Target, an ASCH domain-containing protein from candidate division MSBL1 (possibly one domain of it): MDRLFVPLKTEPFQWFRSGKKKWELRGISSQFNRDTVVPSRSVELRKGYNGESIWGIVDCVETFGSLESVVDNLDFRAIIPPTETRGGFLSRAKELLSGYDEFIAFRVLIEDKEK

Starting nanobody (VHH): QVQLQESGGGLVQAGGSLRLSCAASGSTSSFDSMGWYRQAPGKQREFVAISFEDRTMYAGSVKGRFTISRDNAKNTVYLQMNSLEPEDTAVYYCNVLLNLRTYWGQGTQVTVSA

A model of the two together, with the target as the first chain:
């Protein structure tokens, strides 16, 4: 399919909408990997599976072998905006991505409805 | 298999205009997206403009000054660049997406003098 479907919980969805969140971080899976998440692919960010959507594109893509390397290379506040420290980010990310050994981060450029 | 040919770059004074073209060959299918990125010396490649489906998107720094368009019959994407500023100086790269594979042109230099 032409678009990358990204279902999100309410808070991450609102963070993208507000512009505070720039990067989506996922464990590598059949849905999210270097073959499916590619630059210039259109993205549908959807609140849950049945909620409203905002659209954008994948700007750039990075893969990581650990969450520590994510925070060493990316601004963690652009991933989980409420986190204020490296340790705070890691604690929340390890909980959210429990069970994954490899990670993919992609920056989403959101369509600007107001010119 | 997919090959991209950019043209239209060059040297222009601030306030001037240029039109970039990128012709894509090696596919009979329409491209899912066609767009432009740029890279200034010492900086990372950055998004400029993209055309996909019925949508266009622009980087904030070029919105209102640049216009992207495409001719699907020719598999060609254009970037009309008006009101150019020295900050627009960069190598401009064509980018296309087909079947989840991205293809990049070799780049064309745009230099905007004060």
């Amino acid at each position: 399919m032409d678009r990358l479907f990204v279902p999100l919980k309410t808070e991450p969805f609102q963070w993208f909408r507000s512009g505070k969140k720039k990067w989506e971080l996922r464990g590598i899976s059949s849905q999210f990997n270097r073959d499916t998440v590619v630059p210039s692919r259109s993205v549908e960010l959807r609140k849950g599976y049945n909620g409203e959507s905002i659209w954008g594109i994948v700007d750039c893509v990075e893969t990581f072998g650990s969450l520590e390397s994510v925070v060493d290379n990316l601004d963690f506040r652009a991933i989980i905006p409420p986190t204020e420290t490296r340790g705070g980010f890691l604690s929340r990310a390890k909980e959210l991505l429990s069970g994954y050994d490899e990670f993919i981060a992609f920056r989403v450029l959101i369509e600007d409805k107001e010119k | 298999q997919v090959q991209l040919q950019e043209s239209g770059g060059g040297l222009v004074q601030a306030g001037g205009s240029l039109r970039l073209s990128c012709a894509a060959s090696g596919s009979t299918s329409s491209f899912d997206s066609m767009g432009w990125y740029r890279q200034a010396p010492g900086k990372q490649r950055e998004f400029v403009a993209i055309s996909f489906e019925d949508r266009t998107m622009y980087a904030g720094s070029v919105k209102g000054r640049f216009t992207i368009s495409r001719d699907n019959a020719k598999n060609t994407v254009y970037l009309q660049m008006n009101s150019l500023e020295p900050e627009d100086t960069a190598v401009y790269y064509c980018n296309v997406l087909l079947n989840l594979r991205t293809y990049w042109g070799q780049g064309t230099q745009v230099t905007v003098s004060a």

The site on the target combined strand residues (Ser40 to Ser42, Trp55 to Asp59, Leu109 and Ile110) with loop residues (Met1, Asp2, Asp35, Val38, Pro39, Glu111 and Asp112). Numbering ran sequentially along each chain, without an antibody scheme. Every structure and outcome here came from computation, and none from an assay.

In the starting design, which was the first running best, the binder's Phe47, Ile50, Phe52 and Met57 surrounded target Ile57. Its Ser33, Tyr37 and Asn95 hydrogen-bonded to target Ser40, and its Leu97 and Leu100 lay against target Arg41. Binder Arg55 and Lys63 formed salt bridges with target Glu111 and Asp112, respectively, while binder Asp32 sat beside target Asp2.

I50L+R55I, both in CDR2, was predicted to diminish binding sharply. Ile50 had rested on target Ser40 and Ile57, while Arg55 had lain against target Trp55 and paired with Glu111. The mutant could not be placed reliably on the target, so its new contacts were unknown. One swap moved a side-chain branch and the other removed a positive charge, and their effects could not be separated.

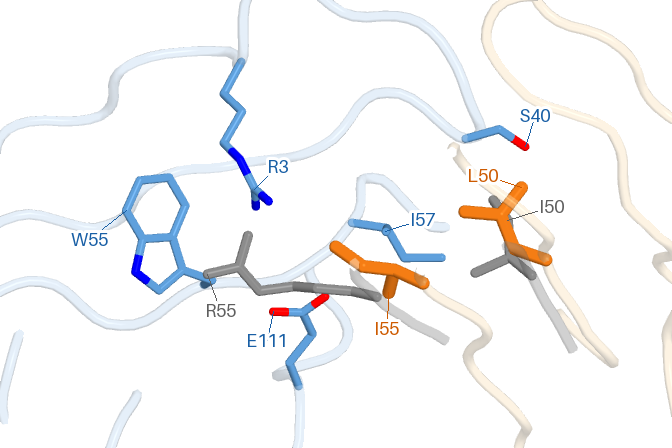
I50L+R55I near target Ser40, Trp55, Ile57 and Glu111, with old side chains in gray, new ones in orange and target residues in blue. Only one of the repeated predictions is pictured each time, with dashes for its possible hydrogen bonds; the text goes by what most predictions agree on, which may be fewer bonds.

R55L+L100E was also predicted to diminish binding greatly, leaving no trustworthy model of the complex. Leucine at binder position 55 could not keep the salt bridge to target Glu111. In CDR3, Leu100 had leaned on target Arg41. A glutamate there might in principle pair with the arginine, but it would give up nonpolar surface and bring a charge toward target Asp35. Either swap could have been responsible.

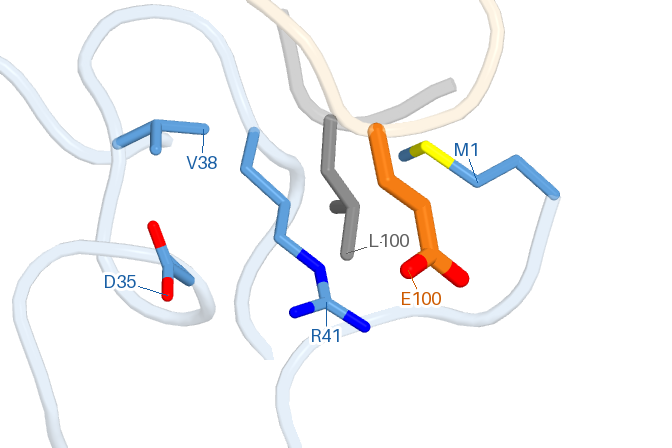
The L100E swap with target Met1, Asp35, Val38 and Arg41.

T102V, in CDR3, left predicted binding essentially unchanged. Thr102 had only grazed target Val38 and Pro39, whereas valine, similar in shape but with a methyl in place of the hydroxyl, settled against both. The added nonpolar contact apparently counted for little in this design, and the swap was not kept.

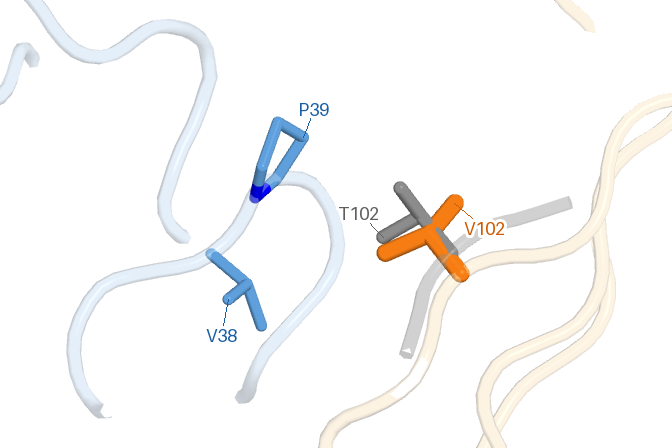
T102V beside target Val38 and Pro39.

With L100Y, binding was predicted to diminish. The CDR3 leucine had covered part of target Arg41, and with tyrosine in its place the binder's position became uncertain. Aromatic rings often stack well on arginine, but this larger, stiffer side chain may not have fitted the space that leucine occupied.

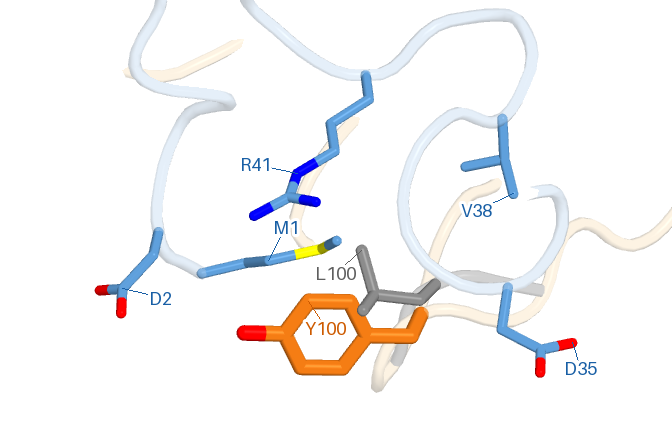
L100Y among target Met1, Asp2, Asp35, Val38 and Arg41.

M57G was predicted to diminish binding severely. From CDR2, Met57 had stretched across target Gly56, Ile57, Leu109 and Glu111, and the glycine mutant had no dependable binding orientation. Removing the side chain presumably uncovered that surface, and glycine may also have made the binder's backbone more flexible. The starting design remained the running best.

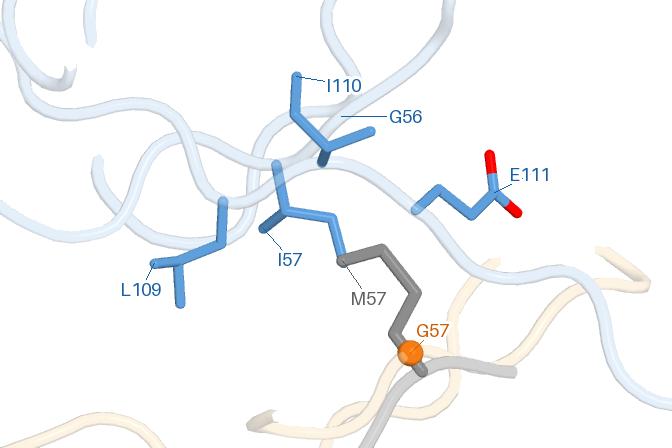
M57G facing target Gly56, Ile57, Leu109, Ile110 and Glu111.

A large drop in binding was predicted for L97T, in CDR3. Leu97 had pressed against target Arg41, whose long hydrocarbon stem can offer a nonpolar surface despite its charged tip. Threonine is shorter and more polar and probably could not cover that surface, although the modelled complex was too uncertain to show it.

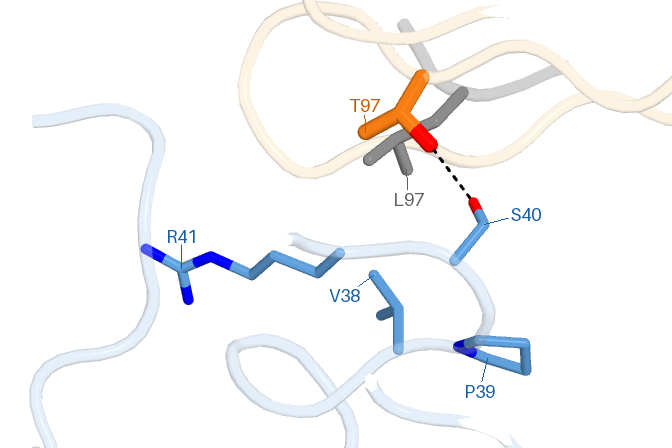
L97T next to target Val38, Pro39, Ser40 and Arg41.

I50R+T102S was predicted to diminish binding heavily. The binder's Ile50 had sat on target Ser40 and Ile57, and its Thr102 had made only glancing contact with target Val38 and Pro39. No credible arrangement of the mutant complex emerged. Forcing a long, charged arginine against an isoleucine seemed the likelier problem, but neither swap was tested alone.

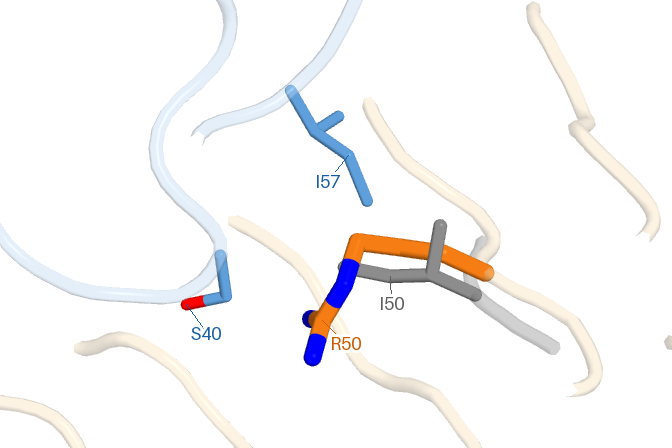
The I50R swap opposite target Ser40 and Ile57.

D32N, in CDR1, was predicted to boost binding. Asp32 had held its negative charge close to that of target Asp2. Asparagine is nearly the same size but is neutral and can donate a hydrogen bond, and it formed one with Asp2, so a repulsion had probably become an attraction. Elsewhere, the binder's framework Lys63 gained close contact with target Asp112. This mutant became the running best.

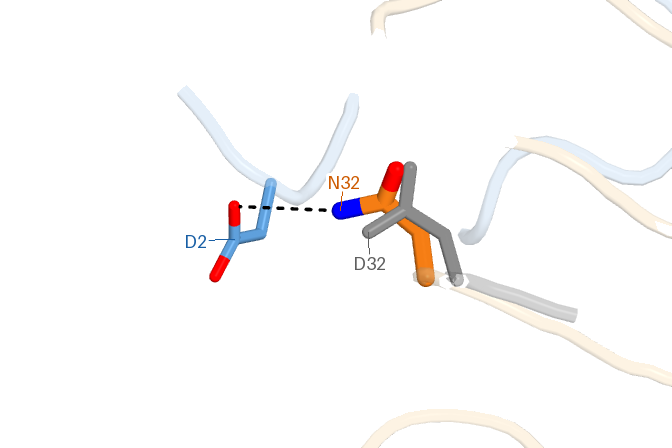
D32N alongside target Asp2.

S33D, at the neighbouring CDR1 position, was predicted to diminish binding. Ser33 had hydrogen-bonded to the backbone of target Ser40, whereas the aspartate bonded to the backbone of target Ser42. Trading one bond for another did not by itself explain the decline. A larger, charged group may have been costly to accommodate so close to the target's backbone.

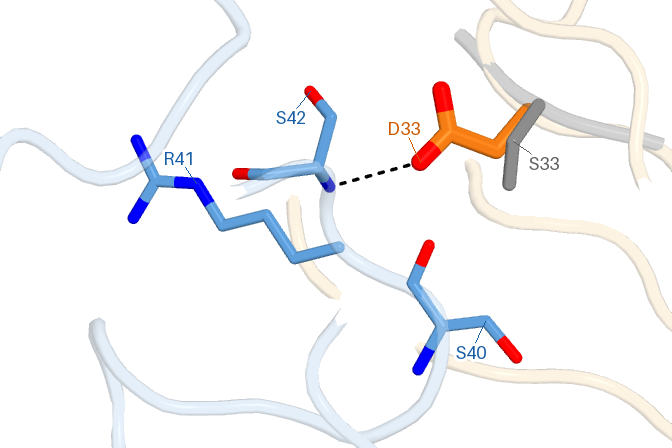
S33D with target Ser40, Arg41 and Ser42.

For M57N, the prediction was greatly diminished binding. In the running best, the binder's Met57 touched target Gly56, Ile57, Leu109, Ile110 and Glu111, while the mutant could not be positioned with any certainty. Asparagine is short and polar, and like glycine it probably failed to supply the reach and nonpolar surface that this patch called for.

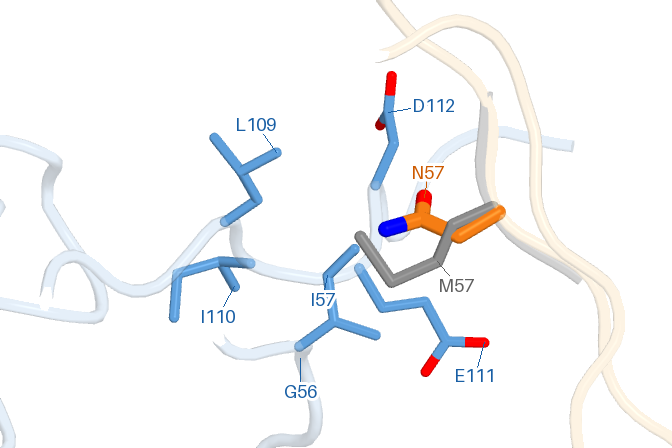
M57N, with the mutant laid onto the earlier design's pose, near target Gly56, Ile57, Leu109, Ile110 and Glu111.

F52L, in CDR2, was predicted to boost binding. Phe52 had contacted target Ser42 and Ile57, and the smaller leucine kept only Ile57. Binder Arg55 gained a hydrogen bond to target Ser42, while binder Ser33 lost its bond to the backbone of target Ser40. One reading was that leucine preserved the useful hydrophobic contact while clearing room for the arginine to reach Ser42. The running best now carried D32N+F52L.

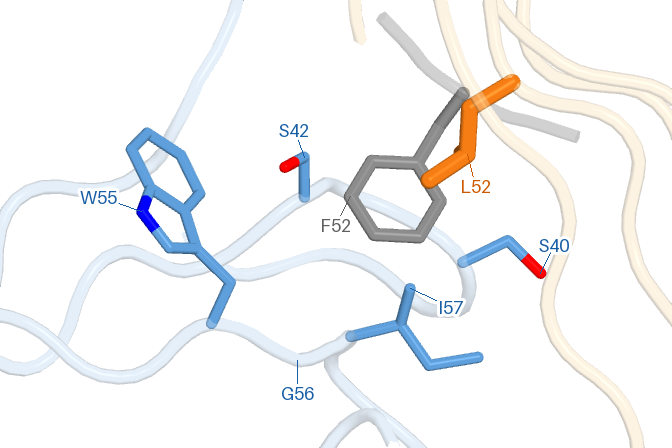
F52L among target Ser40, Ser42, Trp55, Gly56 and Ile57.

R55I, now made on its own, was predicted to diminish binding. The CDR2 arginine had provided both the hydrogen bond to target Ser42 and the salt bridge to target Glu111. Isoleucine still touched Glu111 but could make neither polar interaction. This suggested that the position needed arginine's charged, hydrogen-bonding tip, in line with the earlier paired mutants that had removed it.

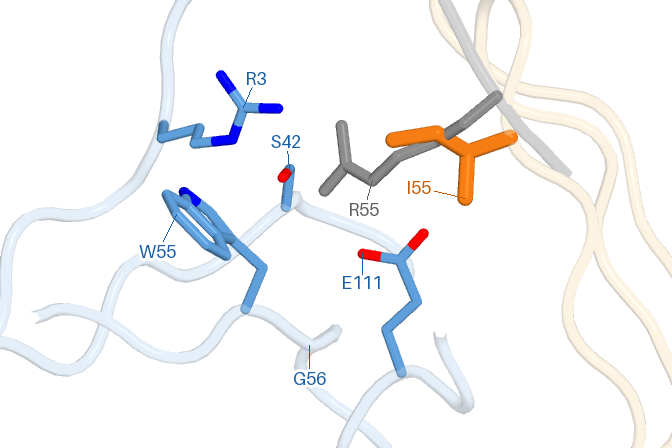
R55I with target Arg3, Ser42, Trp55, Gly56 and Glu111.

Predicted binding diminished with S33Q. By this point the binder's Ser33 only brushed target Ser40. Glutamine hydrogen-bonded to the backbones of target Ser40 and Ser42 and also to the Ser42 side chain, but the binder shifted. Its Asn32 and Leu52 gained contact with target Asp2 and Ser42, respectively. Meanwhile its Tyr37 lost the hydrogen bond to target Ser40, Ile50 came away from that same serine, and Phe47 left target Leu109. The longer side chain seemed to have made its new bonds at the expense of the wider fit.

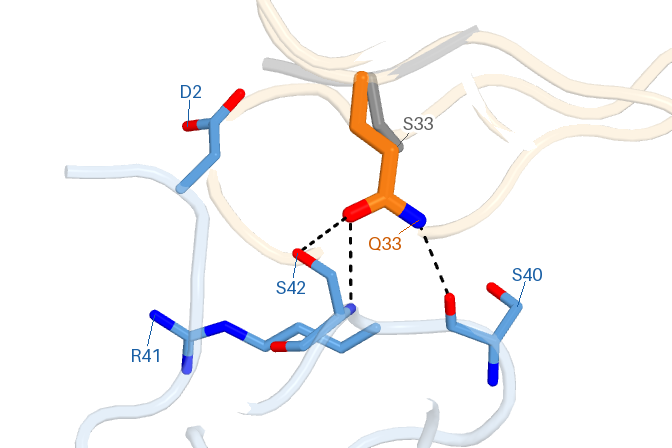
S33Q, with the old binder laid onto the new pose, beside target Asp2, Ser40, Arg41 and Ser42.

M57L+L97I was predicted to diminish binding steeply. The binder's Met57 had been lying on target Gly56, Ile57 and Glu111, and its Leu97 on target Arg41, and the mutant yielded no convincing complex. Both swaps kept hydrophobic character and roughly the same size, so shape probably mattered at one or both positions. Leucine is branched where methionine is linear and flexible, and isoleucine branches closer to the backbone than leucine does.

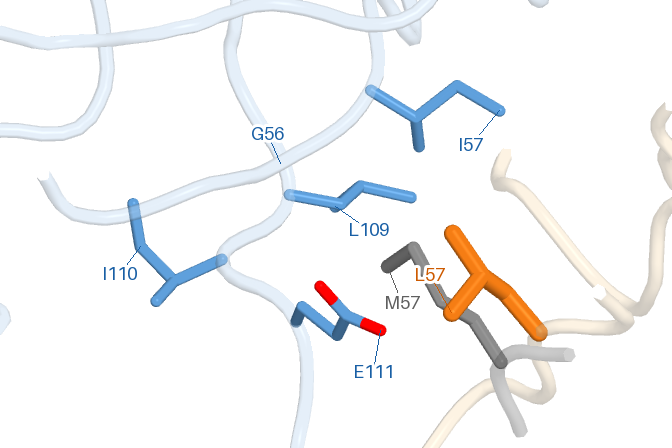
The M57L swap against target Gly56, Ile57, Leu109, Ile110 and Glu111.

L100Q, in CDR3, was predicted to diminish binding as well. Where leucine had sat firmly against target Arg41, glutamine only skimmed target Asp2, Asp35, Val38 and Arg41, with no hydrogen bond to compensate. Taken with the tyrosine and glutamate mutants, this pointed to a preference for a medium-sized nonpolar side chain, despite the charged residues nearby.

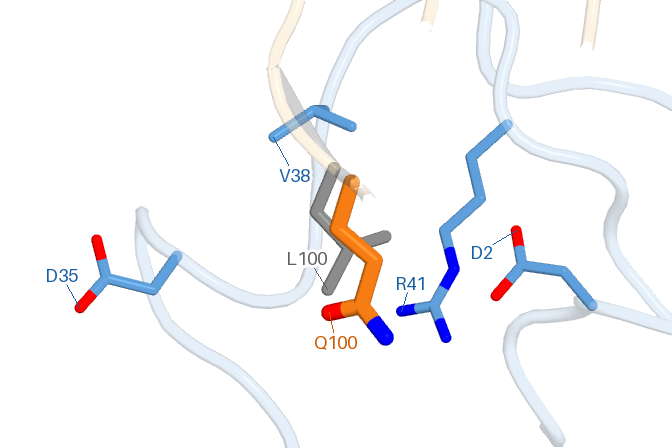
L100Q among target Asp2, Asp35, Val38 and Arg41.

S33A+T102V was predicted to boost binding. In CDR1, alanine made the same faint contact with target Ser40 that serine had. In CDR3, Thr102 had by now come to rest on target Val38 and Pro39. Valine kept Val38, and the binder's framework Trp104 gained contact with Pro39. Shedding hydroxyls that made no hydrogen bond to the target may have made these surfaces easier to bury. T102V alone had been neutral, but in an earlier design, so neither swap could take the credit. Both entered the running best.

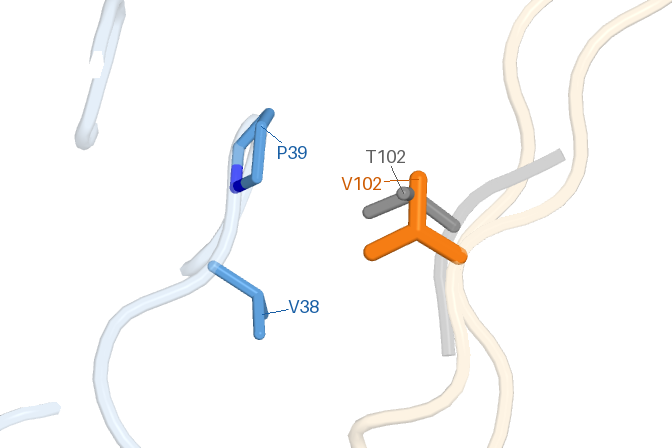
The T102V swap next to target Val38 and Pro39.

L52G+L97S was predicted to diminish binding by a wide margin. The binder's Leu52 in CDR2 had covered target Ile57, and its Leu97 in CDR3 had covered target Arg41. With both cut back, no reliable placement was found. Lost nonpolar contact was the likely cause, consistent with L97T, though the share of each swap was unknown.

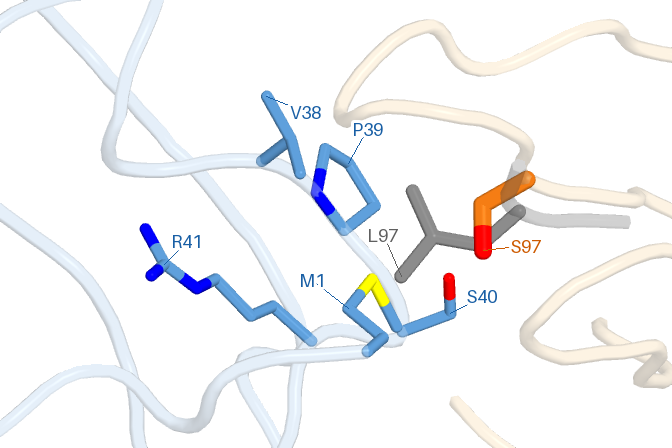
The L97S swap near target Val38, Pro39, Ser40 and Arg41.

The best design overall carried D32N+S33A+F52L+T102V. It was predicted to bind far better than the starting nanobody, and its interface was modelled with confidence.

Final nanobody: QVQLQESGGGLVQAGGSLRLSCAASGSTSSFNAMGWYRQAPGKQREFVAISLEDRTMYAGSVKGRFTISRDNAKNTVYLQMNSLEPEDTAVYYCNVLLNLRVYWGQGTQVTVSA

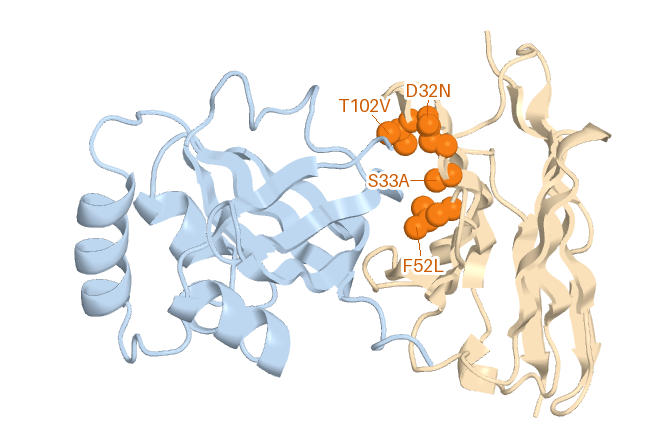
The whole final complex, with the target in pale blue, the binder in pale orange and the side chains that differ from the start as orange spheres.

The predictions favored a binder that covered the target's Ile57 and Leu109 patch with well-fitted hydrophobic side chains, here Phe47, Ile50, Leu52 and Met57. Methionine was preferred at binder position 57, and leucine did better than phenylalanine at 52. Target Arg41 was best served by leucines at binder positions 97 and 100. Polar contacts anchored the rest: binder Arg55 reached target Ser42 and Glu111, binder Lys63 paired with target Asp112, and binder Tyr37 and Asn95 hydrogen-bonded to target Ser40. Of these, only Arg55 was tested by a swap. Binder Val102 and Trp104 supplied nonpolar cover for target Val38 and Pro39.

In CDR1, the predictions favored a small side chain at 33 and neutral asparagine at 32. The hydrogen bond from Asn32 to target Asp2 was not seen in the final model, so removing the charge may have mattered more. They argued against an acidic residue beside target Asp2, a larger polar residue at binder position 33, losing the arginine at 55, and short or polar replacements at 57, 97 and 100.